The target is a DUF7668 domain-containing protein from Actinomycetota.

Target sequence: MGEHLIVLHSAARVCAGYSRHDAPSILMDGSSVARDTEHGRAITAQLARRHGTLEEAIAAGVFALGAAELSKGIRRQARAACEDYFYNRLGLTPSDELGGREEIAAALELMPDPMHRALEDIVELVVDGDYEELRVVSRNRLAVEDLRRRVEDDCPESLVLAPREIYRVEAIAKSEDPDVSGWAFFLELWTETGPARLHIEGELEESGERYTATLNDILP

Starting minibinder sequence: PSNEERLEQQQQEAMQELLDLIEYAENTPENFDRMFFILAVLYQVDGISNKTYARALFRIKRKMR

Backbone model:
């Protein structure tokens, strides 16, 4: 048995007056991290939905209960409890935006600024939807429209630049030329509510005093 | 137990499972998928900090090599 918050915590926590202690919840069978249980099925379905506005987050939570096969009566009660808590008790509006950026507190070692900037340039192309330029810096056979679909079909929420702490590389032996250094990167894309379900991966090369990032793939 | 106590216990159990997988699990696609799923739940449902999330993600990615 696990406690299931009907509205996703990462979405609701930006709401003025929100308390996870007071927020509507329901007991569900299984563990939140066990996909083949009632609770895990609800969580899985909820994480796949949009949470951009308060009404979307409530709808996502109610949808998740349906995916866990809870009755229509229970789902109606859950929706009513959420509307009472968020709209009546907290005084919030259905269209209130739940987008919010949290800065990651710095306790991680950061990569050197020039390497970070090269990777951030790639991320910014994805964030800005500049798929023409993204294709220019890609080492793959995807057309511009394929790049667009991979991003927009799998991440309907607006992307933002990832926190600096997420940027990191792994050194690789990638060339028989001893004057060329290589690094691999694997970066999660970010939304205003936290990490997206998409990653970018590729390589960072140092040649002389410059860093050049190349995108290899965009993956869920 | 109260709702808050259950939520805290769930978070502790999920974190321990993730740490055990990182430390001891075989490097299979199924195990990495499970690690990423648990990490997503910890972040989105349990509300672990961005710093904690980033450190766990780094360890998973490190293990994937």
């Amino acid at each position: 048995m696990g406690e299931h918050l009907i509205v996703l915590h990462s979405a609701a926590r930006v709401c003025a007056g929100y308390s996870r202690h007071d927020a509507p919840s329901i007991l569900m069978d299984g563990s939140s991290v066990a996909r083949d249980t009632e609770h895990g099925r609800a969580i899985t379905a909820q994480l796949a939905r949009r949470h951009g506005t308060l009404e979307e987050a409530i709808a996502a939570g109610v949808f998740a209960l349906g995916a866990a096969e809870l009755s229509k009566g229970i789902r109606r009660q859950a929706r009513a409890a959420c509307e009472d808590y968020f709209y009546n008790r907290l005084g919030l509006t259905p269209s209130d935006e739940l987008g919010g950026r949290e800065e990651i507190a710095a306790a991680l070692e950061l990569m050197p600024d020039p390497m970070h900037r090269a990777l951030e340039d790639i991320v910014e192309l994805v964030v800005d939807g500049d798929y023409e330029e993204l294709r220019v810096v890609s080492r793959n056979r995807l057309a511009v429209e394929d790049l667009r679909r991979r991003v927009e079909d799998d991440c309907p929420e607006s992307l933002v630049l990832a926190p600096r702490e997420i940027y990191r590389v792994e050194a690789i032996a990638k060339s028989e030329d001893p004057d060329v250094s290589g690094w691999a990167f694997f970066l999660e894309l970010w939304t205003e509510t936290g990490p997206a379900r998409l990653h970018i991966e590729g390589e960072l090369e140092e040649s002389g005093e410059r860093y050049t990032a190349t995108l290899n793939d965009i993956l869920p | 137990p109260s709702n808050e106590e259950r939520l805290e216990q769930q978070q502790q159990e999920a974190m321990q499972e993730l740490l055990d997988l990182i430390e001891y699990a075989e490097n299979t696609p199924e195990n990495f998928d499970r690690m990423f799923f648990i990490l997503a739940v910890l972040y989105q449902v349990d509300g672990i900090s961005n710093k904690t999330y980033a450190r766990a993600l780094f360890r998973i990615k490190r293990k994937m090599r």

All structures and binding outcomes here are computed predictions, and none comes from an experiment.

The starting design is the first reference, the best design so far, on which variants are built. In its first helix, R6 forms a salt bridge with target E3 and rests against target L27, while Y53, in the third helix, has no lasting contact. If the binder carried R6N/Y53F, would its predicted binding get stronger?

Result: No, it is predicted to weaken, and the model cannot place the variant reliably. Losing the arginine's charge and reach is a plausible cause, although Y53F may contribute.

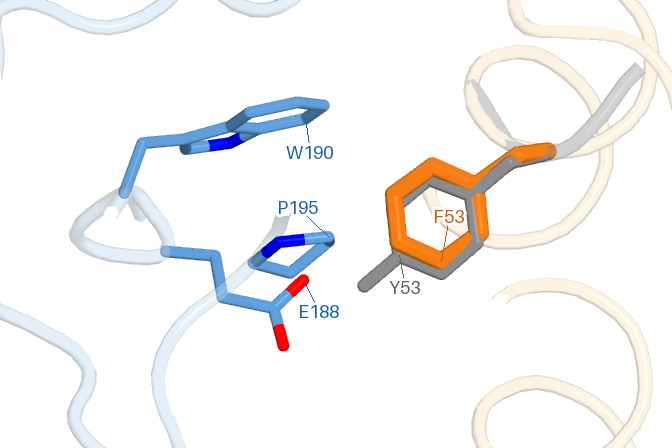
Y53F on the reference pose near target E188, W190 and P195, with the old side chain gray, the new one orange and target residues blue. Dashes in these pictures mark polar contacts in a single prediction; the description keeps to bonds found in a majority of the models.

Binder N50, in the third helix, only grazes target E102. Could N50P cost the binder some of its modelled grip?

Result: No, the predicted grip stays about as before, so the reference stands. The binder shifts, the proline makes no steady contact, and binder Y43 meets target I104. The asparagine apparently contributes little.

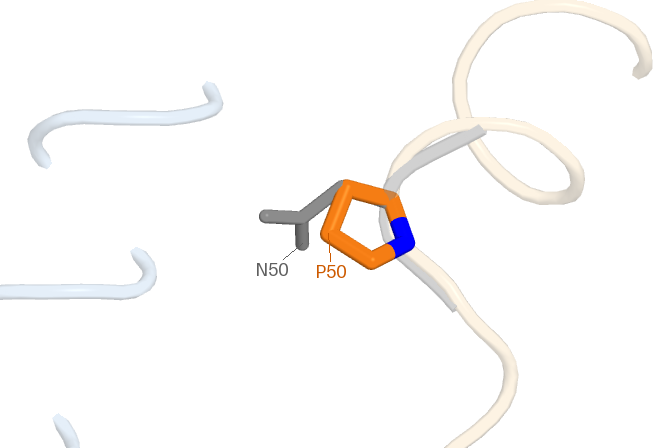
N50P, with the old binder laid onto the new pose and no target residue close enough to draw.

In the second helix, binder Q44 lies against target L8, S10 and L47 and hydrogen bonds to S10, including backbone to backbone. Does Q44N/N50E, which also replaces the asparagine near target E102, affect predicted binding?

Result: It doesn't appear to, and neither substitution is kept. In a shifted pose, N44 preserves those contacts and adds a backbone hydrogen bond with target H9, while E50 brushes target R13 and E176. The shorter amide seems able to do the same job.

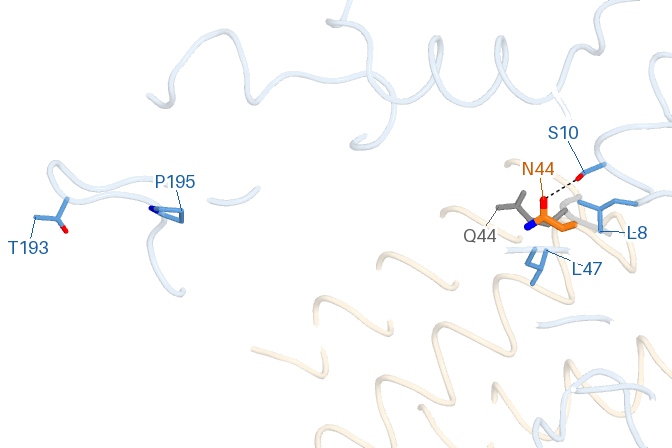
Q44N with target L8, S10 and L47.

Binder F37, also in the second helix, sits against target V33, R35 and T44. Would the F37L variant be expected to bind less well than the reference?

Result: Yes, much weaker binding is predicted, and no dependable pose emerges. Leucine is still hydrophobic, so this site probably needs the size or flat shape of the ring.

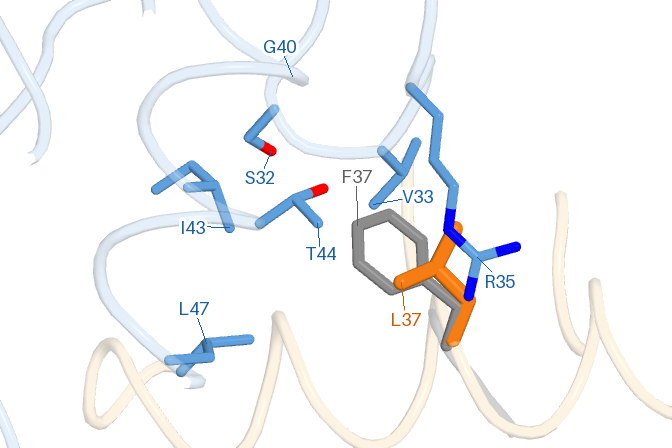
F37L on the reference pose, with target V33, R35 and T44.

Binder L7, in the first helix, touches target E3 and R20, and binder V45, in the second, touches target I43. Does the model suggest that L7I/V45Q favours binding or disfavours it?

Result: It disfavours predicted binding, so the pair is dropped. The binder moves, I7 adds target L5 to its neighbours, and Q45 hydrogen bonds to target H4 while staying against I43. Binder E4 also pairs with target R20, and binder V41 reaches I43. These gains do not explain the decline.

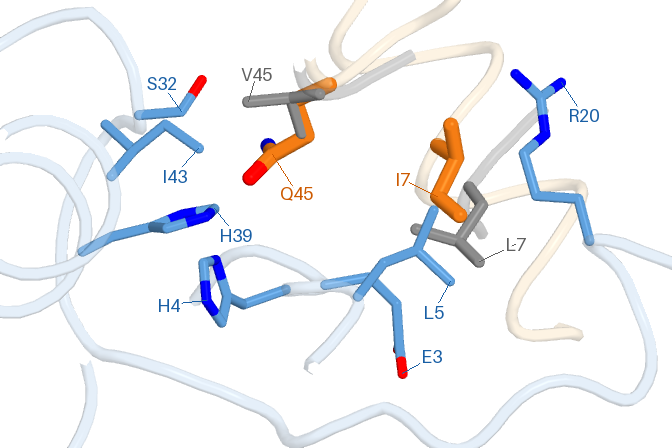
L7I/V45Q with target E3, H4, L5, R20 and I43.

Near the start of the first helix, binder N3 leans on target E3. Weaker or stronger in the prediction: the binder with N3K?

Result: Stronger by a large predicted margin, and this variant becomes the reference. In an adjusted pose, K3 lies along target E3 and H21 and hydrogen bonds to S25 and to the backbone of R20, H21 and A23. Lysine probably succeeds because it is long enough to bring a charged amino group among these oxygens. Binder K61 also ends up near the like-charged target R168.

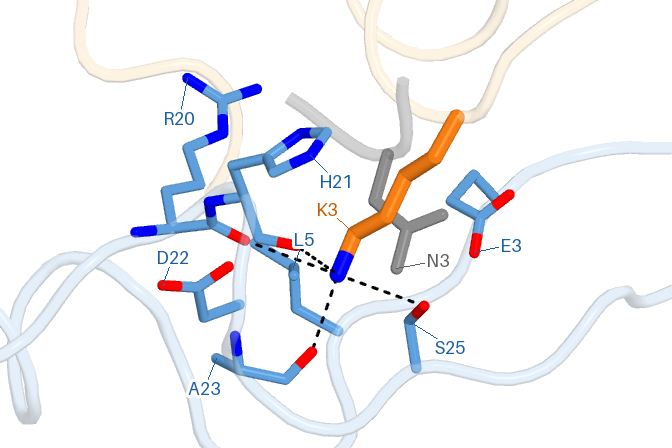
N3K with target E3, R20, H21, A23 and S25.

That puts K61, in the binder's third helix, beside another positive charge, target R168. If the binder carried K61W, would its computed binding get stronger?

Result: No, it is predicted to stay about the same, and lysine remains. The pose changes and the tryptophan settles against target I166. Trading the charge pairing for a hydrophobic contact brings no clear gain, which suggests that any repulsion is mild.

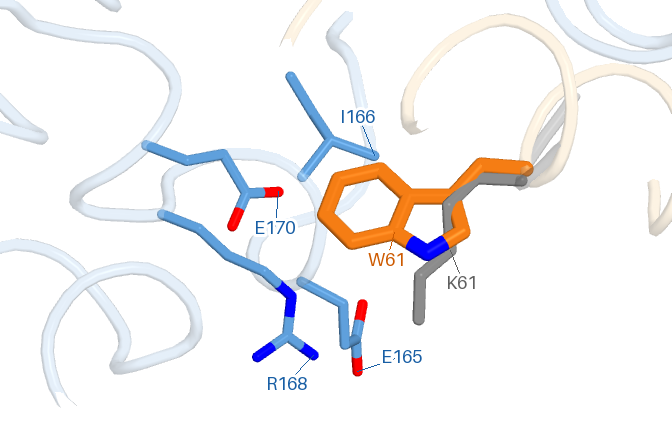
K61W near target I166 and R168, with the old binder laid onto the new pose.

Binder F36, in the second helix, has no consistent contact with the target. Could F36W loosen the predicted grip?

Result: No, the modelled grip is much the same, and the substitution is not kept. W36 also stays clear of the target. As the binder repositions, its N50, K51 and R55 meet target A173, A184 and F186 respectively, and its K61 leaves target R168, all to no evident benefit.

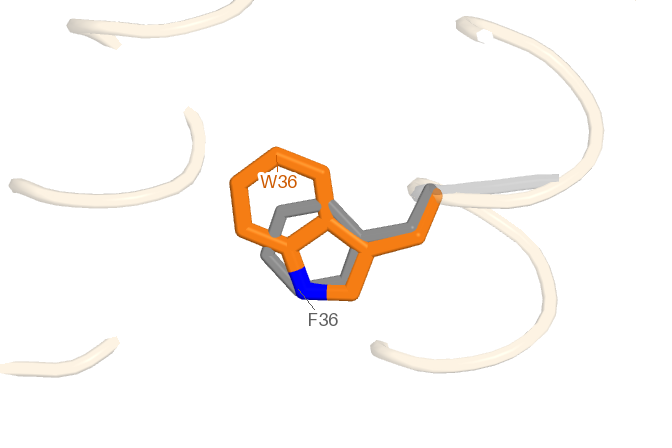
F36W, with the old binder laid onto the new pose and no target residue within drawing range.

Next door, binder F37 covers target V33, R35 and T44. Does F37G make a difference to modelled binding?

Result: It seems to: predicted binding weakens sharply, with no trustworthy pose, and the variant is discarded. Glycine removes the whole side chain and tends to destabilise helices. Since leucine also fares badly here, loss of the ring is the simplest explanation.

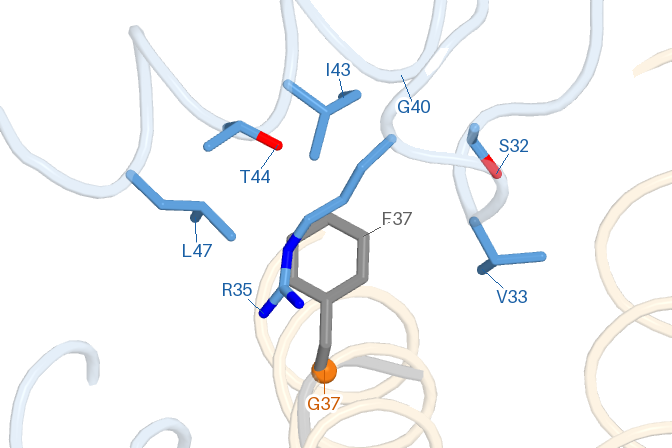
F37G on the reference pose, with target V33, R35 and T44.

Binder K3 hydrogen bonds to target S25 and the backbone of R20, H21 and A23, while binder F37 contacts target V33, R35 and T44. Would K3I/F37N be predicted to bind less well than the reference?

Result: Yes, far weaker binding is expected, so both are rejected. In the altered pose, I3 touches only target E3, having no side-chain donor for hydrogen bonds. N37 bonds to target R35 and the backbone of V33 but loses T44. Both substitutions probably hurt, though their shares cannot be separated.

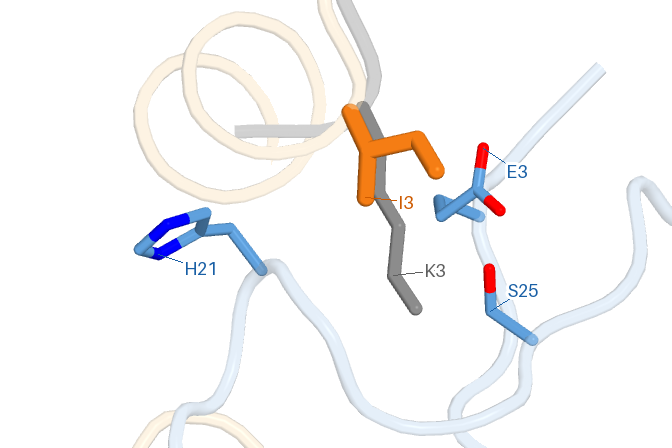
K3I with target E3, H21 and S25, the old binder laid onto the new pose.

Binder Q10, in the first helix, fits against target G2 and E3 and hydrogen bonds to the E3 backbone. Binder A40, in the second, has no stable contact. Is Q10Y/A40G predicted to favour binding or disfavour it?

Result: It strongly disfavours predicted binding, and the variant's placement is uncertain. Tyrosine may be too bulky to reproduce the glutamine's bond, or glycine may loosen the second helix. The reference is unchanged.

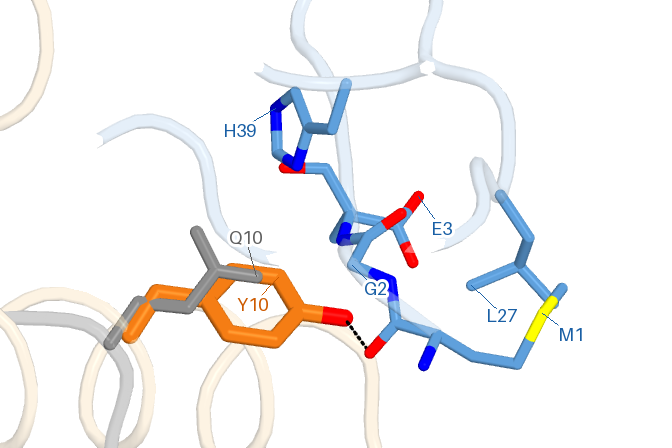
Q10Y with target M1, G2, E3 and L27.

Binder R6 pairs with target E3 and touches L27, and binder K61 sits near target R168. Weaker or stronger, as computed: the binder with R6E/K61R?

Result: Weaker in the prediction, so neither is adopted. The pose shifts, E6 faces the negative target E3, and R61 remains near target R168. Turning a salt bridge into a repulsion is the likelier cause, though it is not tested alone.

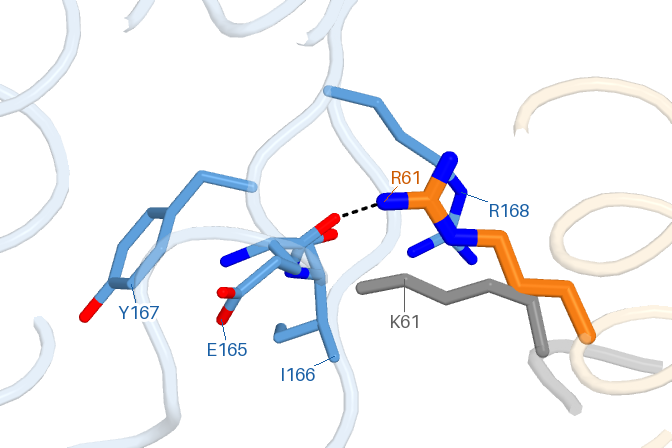
K61R with target I166, Y167 and R168.

In the present reference, R34 of the binder's second helix holds no steady contact. If the binder carried R34Q, would its predicted binding get stronger?

Result: Yes, it would, and this variant is the new reference. Q34 hydrogen bonds to the backbone of target V33, and a neutral amide may sit more comfortably than arginine near target R35. The accompanying shift could matter too: binder Y43 and the I48 backbone reach target R101, and the binder N50 backbone bonds to target E176, while binder D33 loses its salt bridge with target R35.

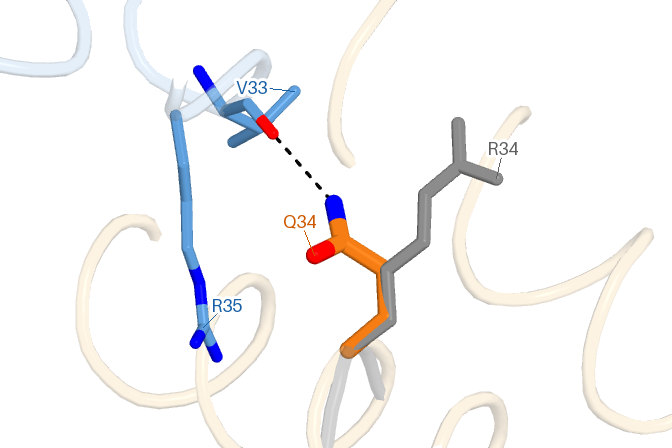
R34Q with target V33 and R35, the old binder laid onto the new pose.

Binder R6 still engages target E3 and L27, and binder V41, in the second helix, rests on target V33. Could R6K/V41F cost the binder some of its computed grip?

Result: Yes, the predicted grip loosens greatly, no convincing pose is found, and the pair is set aside. Lysine keeps the charge but lacks arginine's broad guanidinium group, and phenylalanine may crowd a space suited to valine. Either could be responsible.

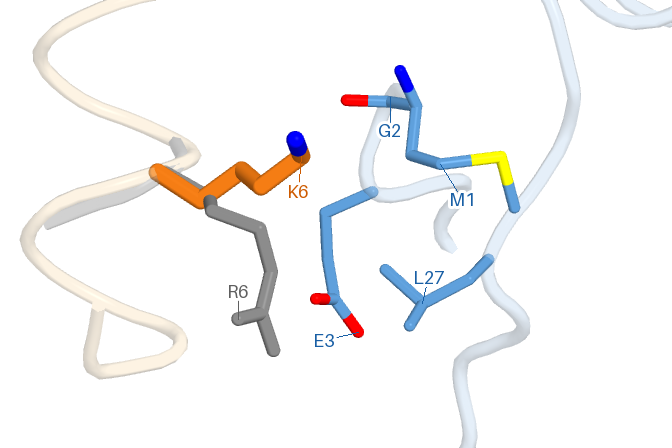
R6K on the reference pose, with target G2, E3 and L27.

Binder D46, in the second helix, hydrogen bonds through its backbone to target R20, and binder A54, in the third, touches target F186. Does D46Y/A54G affect how the binder is modelled to bind?

Result: It seems to: predicted binding improves, and both substitutions enter the reference. Y46 lies against target S32 and hydrogen bonds to it, while G54 has no lasting contact. Binder E4 gains a salt bridge with target R20 and a bond to the H21 backbone, and binder D33 regains target R35. The contacts with target R101 and one hydrogen bond between binder Q44 and target S10 disappear. Tyrosine's reach and hydroxyl offer a plausible explanation, but neither substitution can be credited alone.

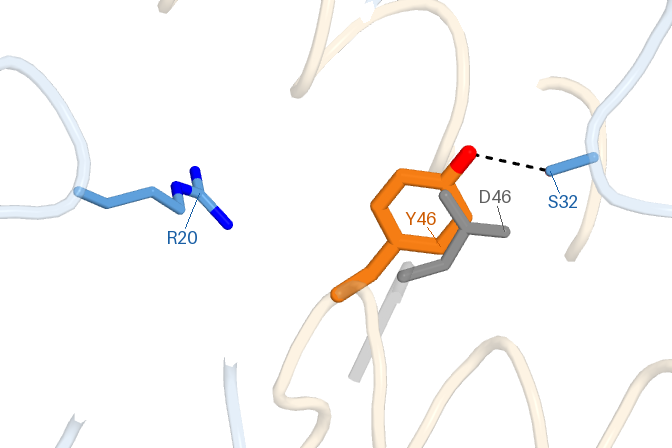
D46Y with target R20 and S32.

Binder E17 sits in the first helix and just skims target V33. Would the E17S variant be expected to bind less well than the reference?

Result: No, comparable binding is predicted, and the reference stays. The pose moves and the short serine makes no regular contact, so the glutamate's light touch seems dispensable.

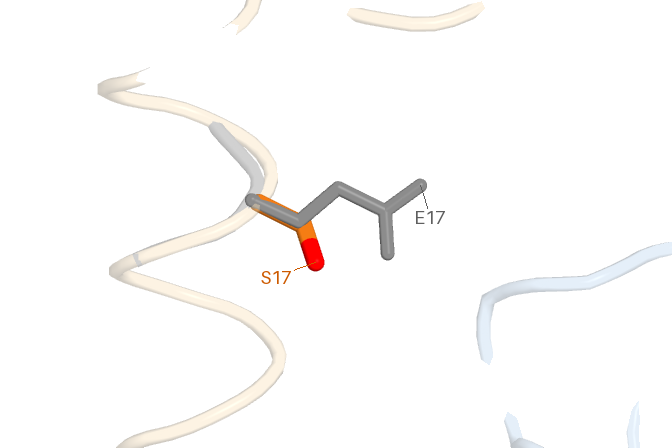
E17S, with the old binder laid onto the new pose and no target residue near enough to show.

Binder L7 lies against target E3 and R20, and binder V45 against target I43. Does L7S/V45I favour computed binding or disfavour it?

Result: It heavily disfavours predicted binding and is not carried forward. In the shifted pose, I45 keeps target I43, adds L8 and bonds through its backbone to R20, but S7 loses contact. Binder E4 lets go of target R20 and H21, and binder Q44 leaves target L8. Leucine may brace the first helix in a way serine cannot, although the extra bulk at position 45 could also displace the binder.

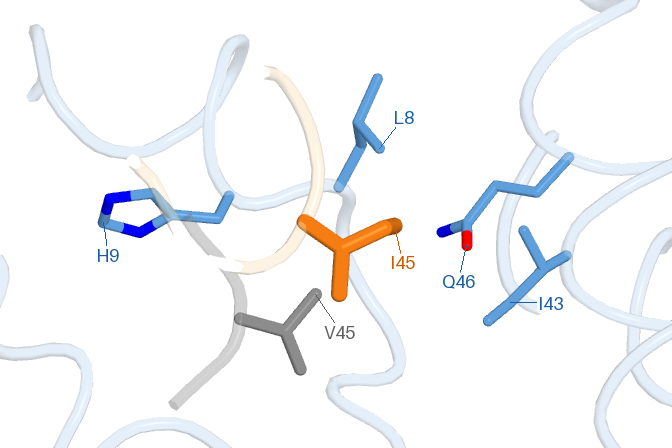
V45I with target L8, H9 and I43.

Binder E17 remains at the fringe of target V33. Weaker or stronger, as modelled: the binder with E17Y?

Result: Neither, according to the prediction, so glutamate stays. Y17 rests on target V33 and binder Q44 recovers its hydrogen bond to target S10, but binder Q34 loses one to target R35. With small, acidic and aromatic residues faring alike, position 17 appears tolerant.

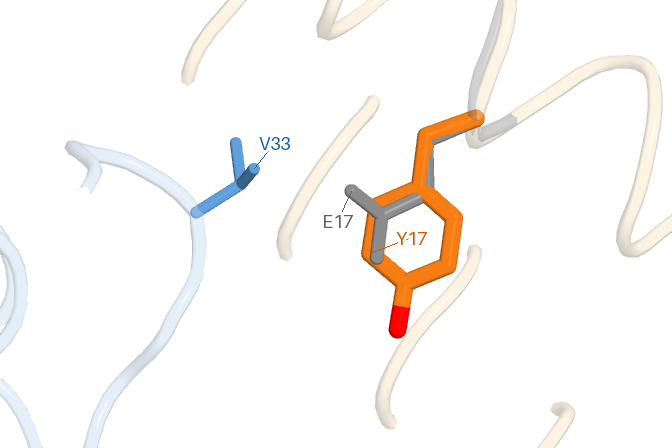
E17Y with target V33, the old binder laid onto the new pose.

The best design overall carries N3K/R34Q/D46Y/A54G. It is predicted to bind far better than the starting design, and its interface is modelled with confidence.

Final sequence: PSKEERLEQQQQEAMQELLDLIEYAENTPENFDQMFFILAVLYQVYGISNKTYGRALFRIKRKMR

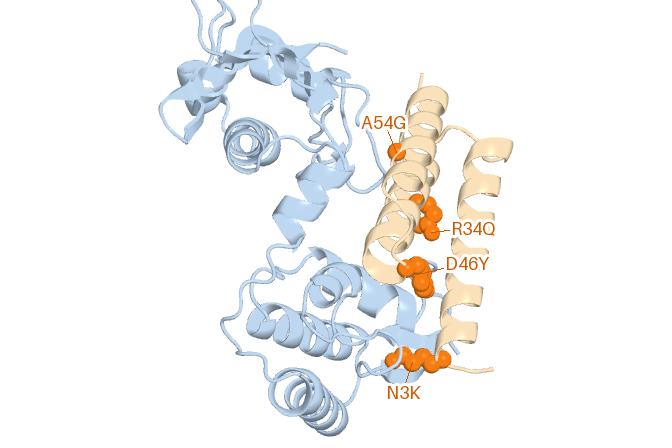
The final complex, with the target pale blue, the binder pale orange and side chains that differ from the start as orange spheres.

Against this target, the predictions favour an interface carried by the binder's first two helices. The first wants lysine at position 3, donating hydrogen bonds to target S25 and the backbone of the R20 to A23 loop, with binder E4 pairing with target R20. Binder R6, L7 and Q10 gather around target E3 and are best retained, though each is changed only alongside another substitution.

In the second helix, the clearest preference is for phenylalanine at position 37, against target V33, R35, I43 and T44. Compact hydrophobic residues at binder positions 41 and 45 cover target V33 and I43. Around them, the predictions favour glutamine at 34 for the target V33 backbone, accept either amide at 44 for target S10, and favour tyrosine at 46 for target S32, at least together with G54.

Avoid shrinking binder F37, and be wary of removing the donor at position 3, placing an acid opposite target E3, or adding bulk at positions 10 and 41. The substitutions tried alone at binder positions 17, 36, 50 and 61 bring little predicted benefit, even when they add contacts.